Designing a minibinder against a Clostridiaceae cupin

The surface this binder covers lies on a cupin from a Clostridiaceae bacterium. Its strands present aromatic and other nonpolar side chains, and its loops are largely polar or charged.

Target sequence: MPTPSHLIDVTANHEPGYHPLMHYENWRVAVFNQDPARNLDTLSYLEYHGLTDEVFVLLQGRCALIVAEGSDKPGEIHVTEMEPNTCYNIRKGVWHALILQDQGIVLIVENQDTSRDNSGYYTLTEQDKAAIRAKVEAVLA

Starting binder, 64 residues: MEEFYIELMKDMSLENQLHFINQQIRQVEYDLKFGQGSKTPEEGEEELVFLYEQRERVRKLLAA

Predicted starting complex, target first:
Amino acid sequence: MPTPSHLIDVTANHEPGYHPLMHYENWRVAVFNQDPARNLDTLSYLEYHGLTDEVFVLLQGRCALIVAEGSDKPGEIHVTEMEPNTCYNIRKGVWHALILQDQGIVLIVENQDTSRDNSGYYTLTEQDKAAIRAKVEAVLA
Amino acid sequence: MEEFYIELMKDMSLENQLHFINQQIRQVEYDLKFGQGSKTPEEGEEELVFLYEQRERVRKLLAA
């Protein structure tokens, strides 16, 4: 017997890219499914969110998590490969990006009002891209 | 709003621009549908019109 829909809301999305799935009060759950156009060769910017932390959980495949501190622009770049089924809380104001491989899927929990208006963006220089590439390739090797 | 998008996207490949625009469209459409996010409905609709125009621009360039 299927569970009545008024008791649970079941949602999935398997299309490439970021897809918000559900929300309640202050929180939102989304997925980021690996997108062929979003990879180490096309990475062009880092972002931060100014009002909230953000949680990432790797559900499938592989993912390199790129983070940096800094206010106006990223400082030192740190890269780690995410462990499956493990919560990574990205602190408010931390520059970040994800590089997915092997049909990667990342679950995202964020504040429901997270948007461009309360986020920062930094366009990577060619020097930044080279440094990031080296670190990501080392982690995903 | 428009200046922000133009500045950010100018250094992206056309394929990355298309995927970025689609992600922004999904965000704005979700917020409008459910009354979520920090924007008024009018602000969201205005942003969505711009994003649809940008998506068509990029699609035409990719087809060329």
């Amino acid at each position: 017997m299927p569970t009545p829909s008024h008791l649970i809301d079941v949602t999935a999305n398997h299309e490439p890219g970021y897809h918000p799935l559900m929300h309640y009060e202050n929180w939102r759950v989304a997925v980021f499914n690996q997108d062929p156009a979003r990879n180490l060769d096309t990475l062009s910017y880092l972002e931060y969110h100014g009002l909230t932390d953000e949680v990432f959980v790797l559900l499938q495949g592989r993912c390199a998590l790129i983070v940096a501190e800094g206010s106006d622009k990223p400082g030192e770049i740190h890269v780690t490969e995410m462990e499956p089924n493990t919560c990574y809380n990205i602190r408010k104001g931390v520059w970040h990006a994800l590089i997915l491989q092997d049909q990667g899927i990342v679950l995202i929990v964020e504040n429901q009002d997270t948007s461009r208006d309360n986020s920062g963006y930094y366009t990577l220089t060619e020097q930044d891209k080279a440094a990031i590439r080296a670190k990501v390739e080392a982690v995903l090797a | 709003m428009e200046e922000f998008y133009i500045e950010l996207m100018k250094d992206m490949s056309l394929e990355n621009q298309l995927h970025f625009i689609n992600q922004q469209i999904r965000q704005v459409e979700y917020d409008l549908k459910f009354g979520q996010g920090s924007k008024t409905p009018e602000e969201g609709e205005e942003e969505l019109v711009f994003l649809y125009e940008q998506r068509e621009r990029v699609r035409k360039l990719l087809a060329a």

The binder's second helix runs from target T42 and Y45, past target D35 and Y18, to target H23. Its first helix lies against target R116 and Y121, while the loop after its second helix follows target Q112 to D117. All structures and outcomes here are computed predictions about the interface, not measurements. Each mutant is made from the running best and compared with it, and residues belong to the binder unless marked as the target's.

1. E15I comes out behind the starting design in the prediction. E15, early in the second helix, only grazes target A37, and the mutant cannot be placed reliably on the target. So light a contact does not explain the loss, though a charged side chain may suit this edge of the interface better than a branched hydrophobic one.

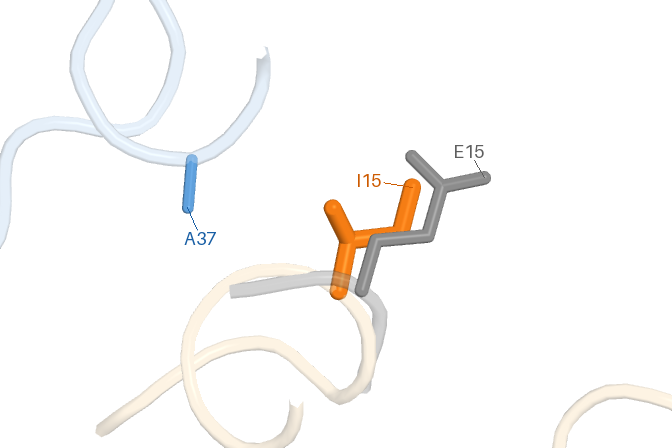
E15I beside target A37, with the old side chain gray, the new one orange and the target's residues blue. Only one of the repeated predictions is pictured each time, with dashes for its possible hydrogen bonds; the text follows the consensus of the predictions, so the two can differ.

2. M1Y+R26T is predicted to impair binding. M1, at the start of the chain, rests against target R116, while R26 in the second helix hydrogen-bonds to the backbone of target Y18 and touches target H19. The mutant's position is uncertain. Threonine may fail to reach that backbone, but either mutation could be responsible.

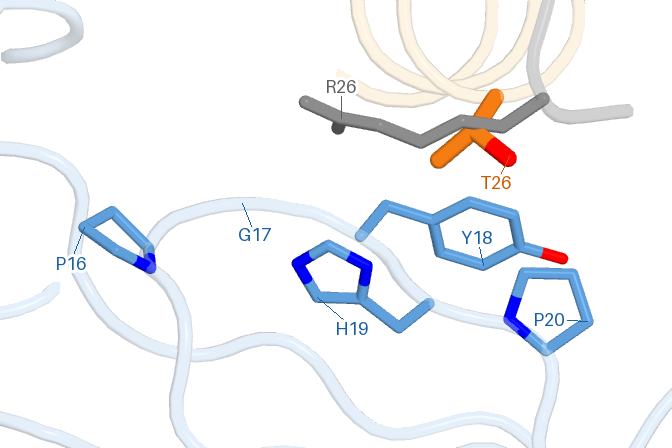
R26T with target Y18, H19 and P20.

3. With L8N+H19S, the design falls behind in the prediction. L8 in the first helix sits against target Y45 and Y121, and binder H19 in the second hydrogen-bonds to target D35 and touches target A37. No dependable arrangement emerges for the mutant. Small polar replacements plausibly give up packing at one or both sites.

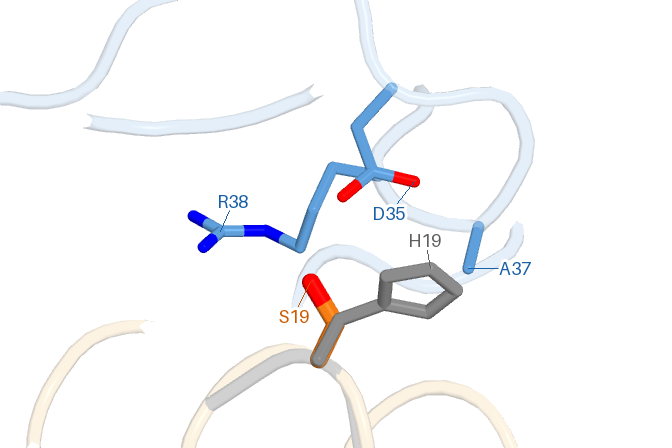
H19S, laid onto the earlier design's pose, near target D35, A37 and R38.

4. H19F comes out far ahead in the prediction. Phenylalanine gives up the histidine's hydrogen bond to target D35 and packs against target F32, D35 and R38. This site apparently values a larger nonpolar ring, which can lie against both aromatic and arginine side chains, more than that bond. Elsewhere, Y5 gains a hydrogen bond to target R116, Q36 gains one to target H23, and Y30 reaches target M22, while L8 leaves target Y45. This mutant becomes the running best.

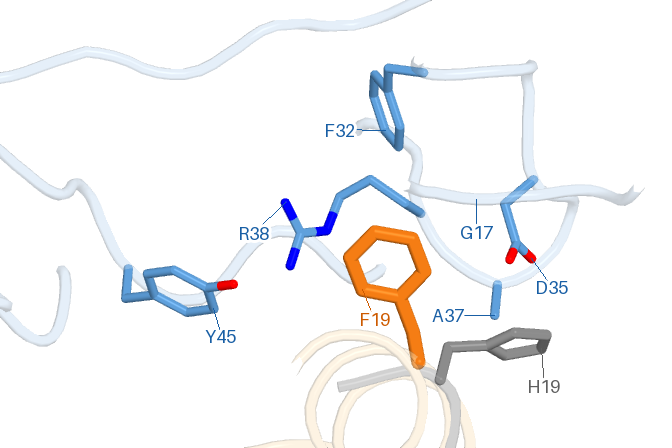
H19F among target F32, D35, R38 and Y45.

5. N16Q+Y30H is predicted to impair binding severely. These positions sit toward opposite ends of the second helix. N16 hydrogen-bonds to target R38, S44 and the T42 backbone, while Y30 lies across target P20, M22 and H23 and hydrogen-bonds to that histidine. The mutant has no reliable placement. A longer amide or a shorter ring could each upset a closely spaced set of bonds.

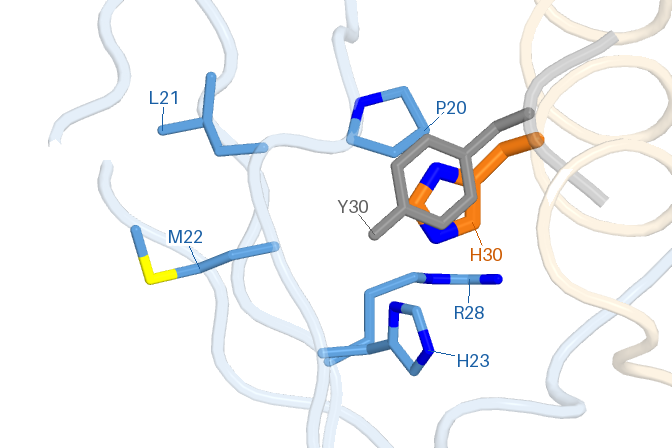
Y30H with target P20, M22 and H23.

6. E15H+F20M lands far behind in the prediction. It replaces E15, which brushes target A37, and the second helix's F20 ring, which rests on target Y45. The new contacts cannot be established. Flexible methionine may be a poor substitute for ring-against-ring packing, although changing E15 alone was also unfavorable in mutant 1.

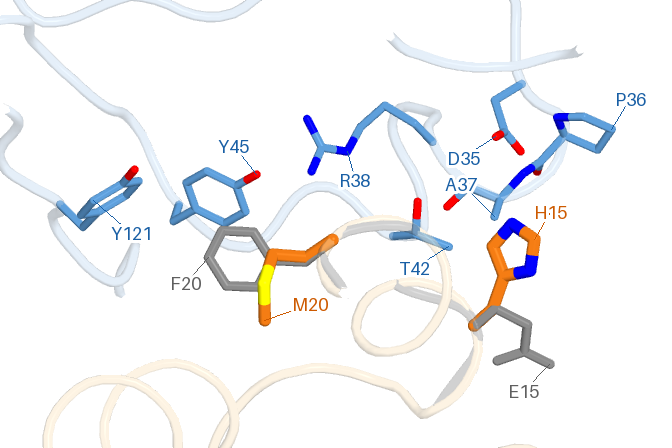
E15H+F20M, laid onto the earlier design's pose, near target A37, Y45 and Y121.

7. For F4L+K39Y, the prediction is impaired binding. In the first helix, leucine keeps F4's contact with target Y121 but loses target R116. In the loop, tyrosine packs against target S115 and R116, removing both K39's salt bridge to target D117 and its like-charge approach to target R116. The Y5 and Q36 hydrogen bonds also disappear. New packing by L8 and Y30 apparently fails to repay these losses.

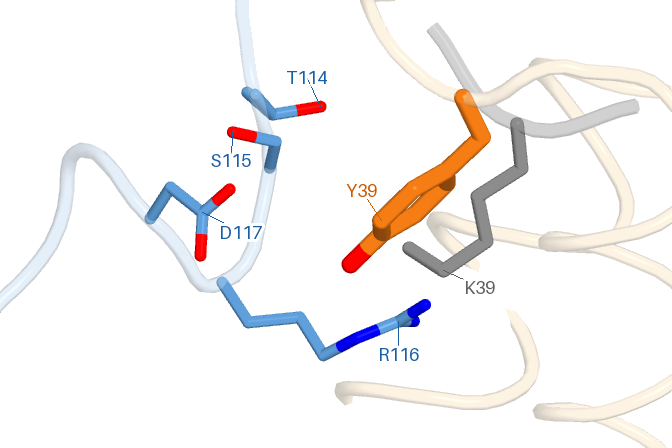
K39Y beside target S115, R116 and D117.

8. S13P+Q23N is predicted to improve binding. S13, just before the second helix, scarcely reaches target T42, whereas proline settles against it and may stiffen the loop. Within that helix, N23 keeps Q23's packing against target Y18 and adds a hydrogen bond to its backbone, suggesting that the shorter amide fits the gap. Either mutation may supply the gain, and both join H19F in the running best.

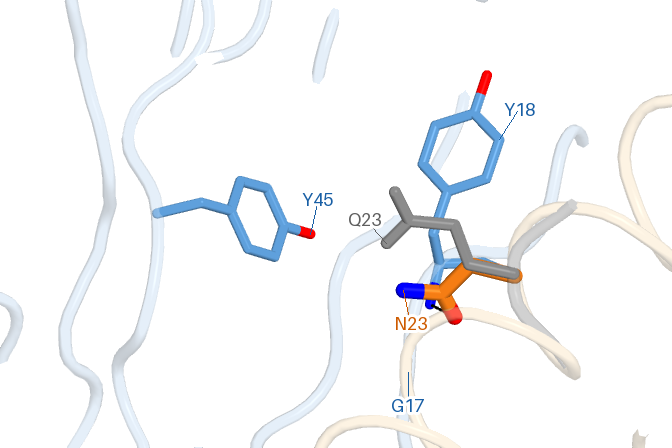
Q23N with target G17, Y18 and Y45.

9. P13L+R26I drops far behind in the prediction. It removes the proline against target T42 and the arginine that now hydrogen-bonds to the backbone of target P16 and Y18. How the mutant would sit is unclear. Isoleucine's side chain cannot form such bonds, and leucine lacks proline's rigidity, so both are possible causes.

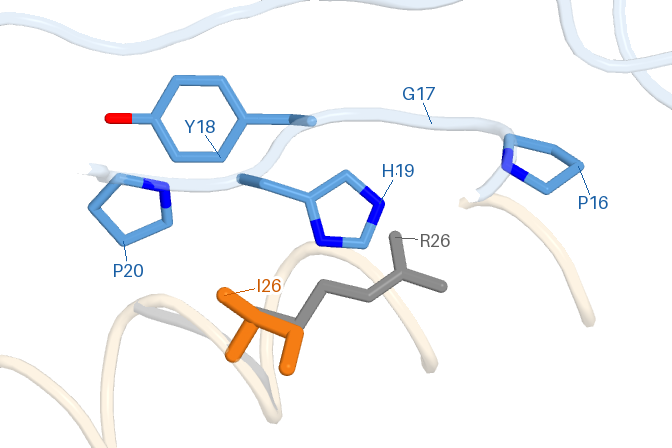
R26I, laid onto the earlier design's pose, near target P16, Y18 and H19.

10. E15Q+Y30L is predicted to impair binding greatly. In the running best, E15 packs against target A37, and Y30 hydrogen-bonds to the backbone and side chain of target H23. The mutant yields no trustworthy complex. Leucine has neither tyrosine's flat ring nor its hydroxyl, a likely cost, though the lost charge at position 15 may contribute.

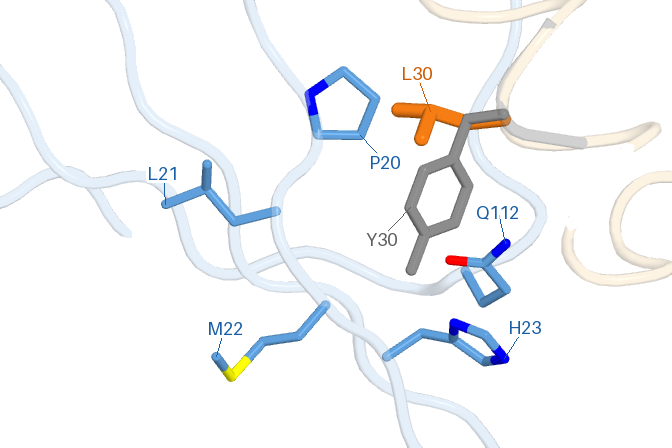
Y30L, laid onto the earlier design's pose, near target P20, M22 and H23.

11. Y5F+F20L comes out far behind in the prediction. In the first helix, F5 still lies against target R116 but lacks the hydroxyl that bonded to it. L20 only skims target Y45, where F20 packed, and several other contacts shift. Both mutations look conservative, yet each removes a feature that was engaging the target.

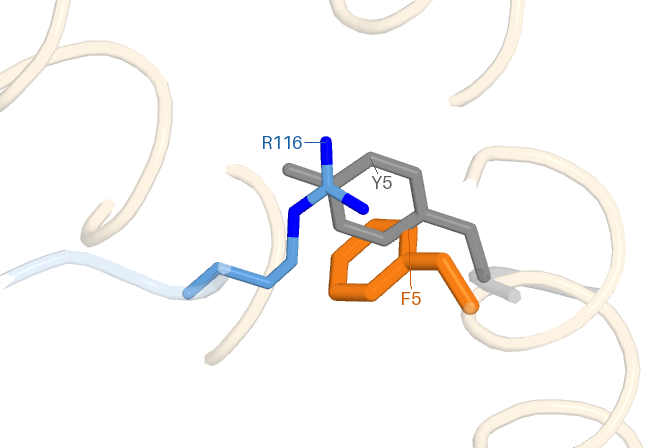
Y5F beside target R116.

12. A large impairment of binding is predicted for F20M+R26Y. Methionine retains contact with target Y45, and Y26 still touches target H19, but the arginine's bonds to the backbone of target P16 and Y18 are gone. P13 also leaves target T42. Merely staying in contact seems insufficient, whether the missing feature is the ring at 20 or the hydrogen bonding at 26.

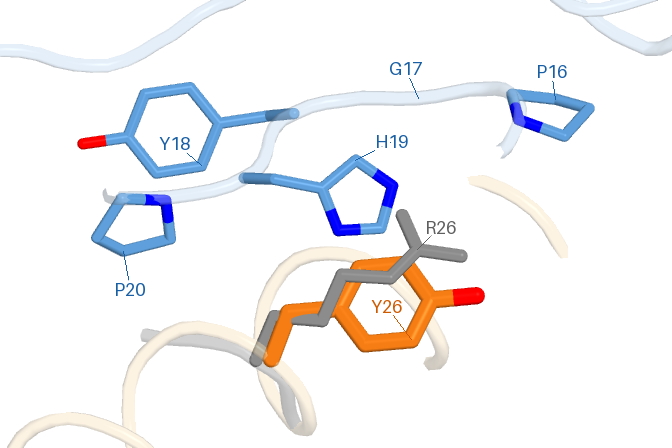
R26Y with target P16, Y18 and H19.

13. R26N+Q36V moves ahead in the prediction. N26 loses the bond to target P16, keeps the one to the target Y18 backbone and now hydrogen-bonds to target H19. In the loop, V36 packs against target H23 and Q112, as Q36 did. Q27 gains a bond to the target T114 backbone and G37 one to target Q112, while Y5 loses its bond to target R116. A compact amide may let the helix seat better, though valine's share cannot be separated. Both mutations enter the running best.

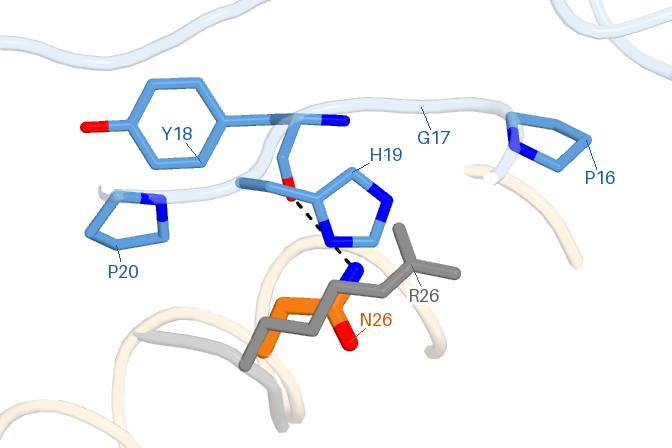
R26N with target P16, Y18 and H19.

14. N16T+Q27M leaves predicted binding about the same, so neither mutation is kept. T16 exchanges N16's bonds to target R38 and S44 for a bond to the target T42 backbone and packing against target Y45. Further along the second helix, M27 loses Q27's bond to target T114 but reaches target Y18. The gains and losses may roughly cancel.

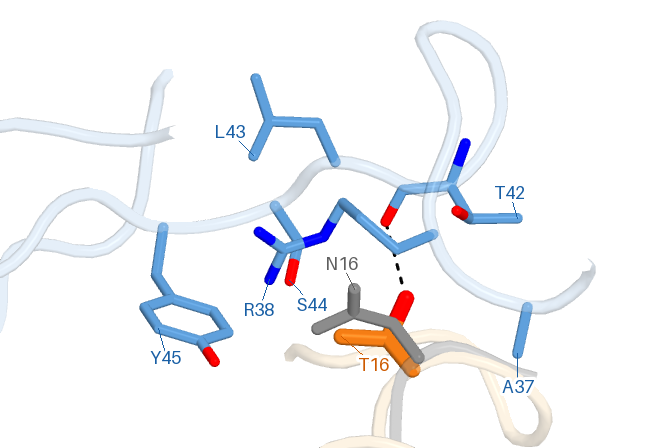
N16T among target R38, T42, S44 and Y45.

15. F4G+E47D comes out behind in the prediction. Glycine removes the ring that lay against target R116 and Y121, and it tends to destabilize helices. In the third helix, D47 keeps E47's charge but loses its salt bridge to target R116, presumably because it is shorter. M1 leaves that arginine too, so the loss may reflect poorer coverage of it overall.

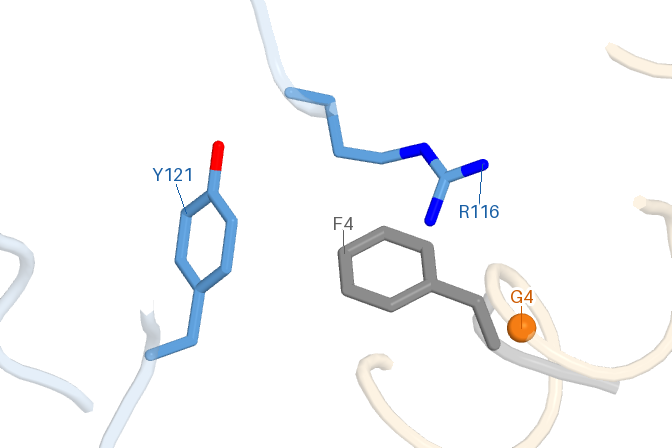
F4G beside target R116 and Y121.

16. F20V is predicted to impair binding sharply. F20 now packs against target Y45 and Y121, whereas valine makes no lasting contact, and L8, M12 and P13 lose contacts as well. This single mutation isolates the importance of position 20. The ring probably anchors this end of the binder, consistent with the setbacks for mutants carrying methionine or leucine there.

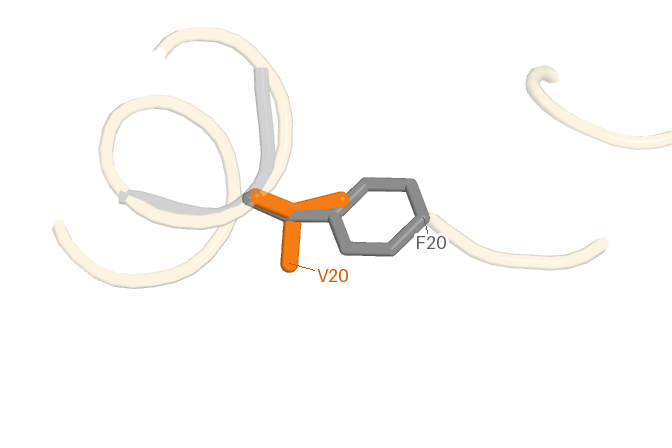
F20V, with the old binder laid onto the new pose and no target residue close enough to be drawn.

17. L8V+K39E comes out about level in the prediction and is not carried forward. Valine preserves leucine's contact with target Y121. K39 pairs with target D117 while sitting near the like charge of target R116, and E39 reverses those relationships. With opposite charges adjacent on the target, either choice brings attraction and repulsion, which may explain the tie.

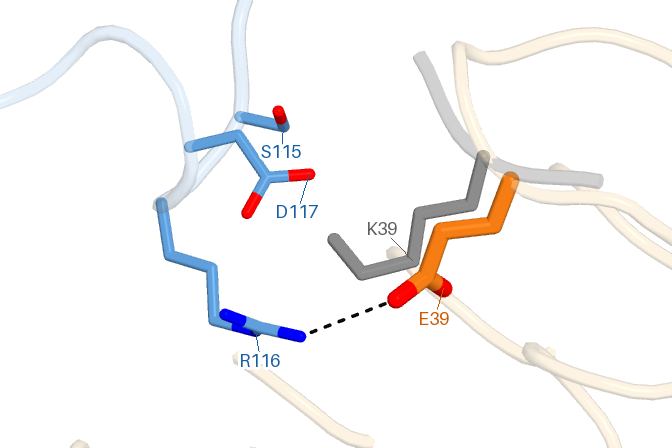
K39E beside target S115, R116 and D117.

18. With F4D+G37Y, predicted binding is essentially unchanged, and the running best stands. D4 loses the ring's packing against target Y121 and hardly reaches target R116. In the loop, Y37 loses G37's backbone bond to target Q112 and finds no stable partner. New contacts elsewhere, including Y5's restored bond to target R116, may compensate. The result cautions against blaming mutant 7 or 15 on the missing F4 ring alone.

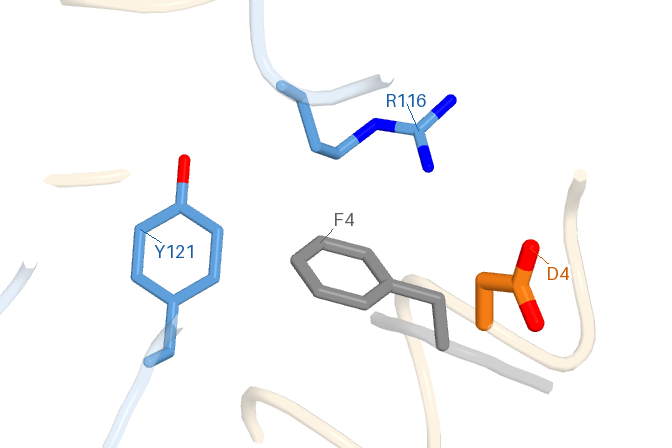
F4D beside target R116 and Y121.

The best design overall is mutant 13, which carries S13P+H19F+Q23N+R26N+Q36V. It comes out far ahead of the starting design in the prediction, and its interface is modelled with confidence.

Final sequence: MEEFYIELMKDMPLENQLFFINNQINQVEYDLKFGVGSKTPEEGEEELVFLYEQRERVRKLLAA

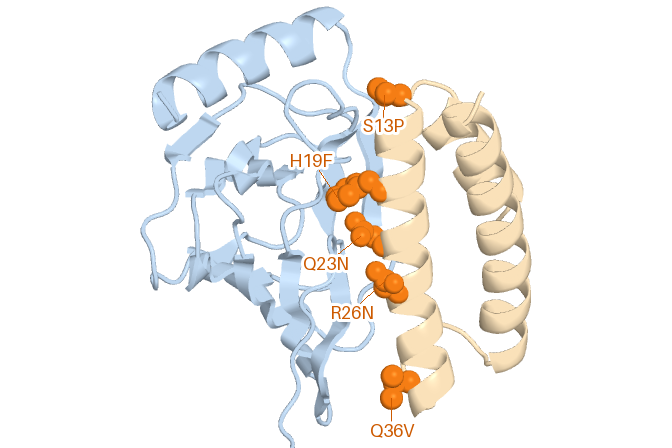
The whole final complex, with the target pale blue, the binder pale orange and side chains that differ from the start as orange spheres.

Against this target, the predictions favor an interface carried by the binder's second helix. The firmest evidence, from single mutations, supports phenylalanine at 19, against target F32, D35 and R38, and at 20, against target Y45 and Y121. Paired mutations suggest keeping tyrosine at 30 to pack and hydrogen-bond around target H23, and placing short amides at 23 and 26 to meet the target Y18 backbone. Proline at 13 and valine at 36 accompany those amides, with their own contributions unresolved.

The predictions disfavor nonaromatic side chains at 20 and, less directly, threonine, isoleucine or tyrosine at 26 and histidine or leucine at 30. They favor retaining glutamate at 15 and, more tentatively, at 47, where it reaches target R116. Positions 4, 8, 16, 27, 37 and 39 appear more forgiving, although only particular pairs of replacements hold level there, and none improves predicted binding.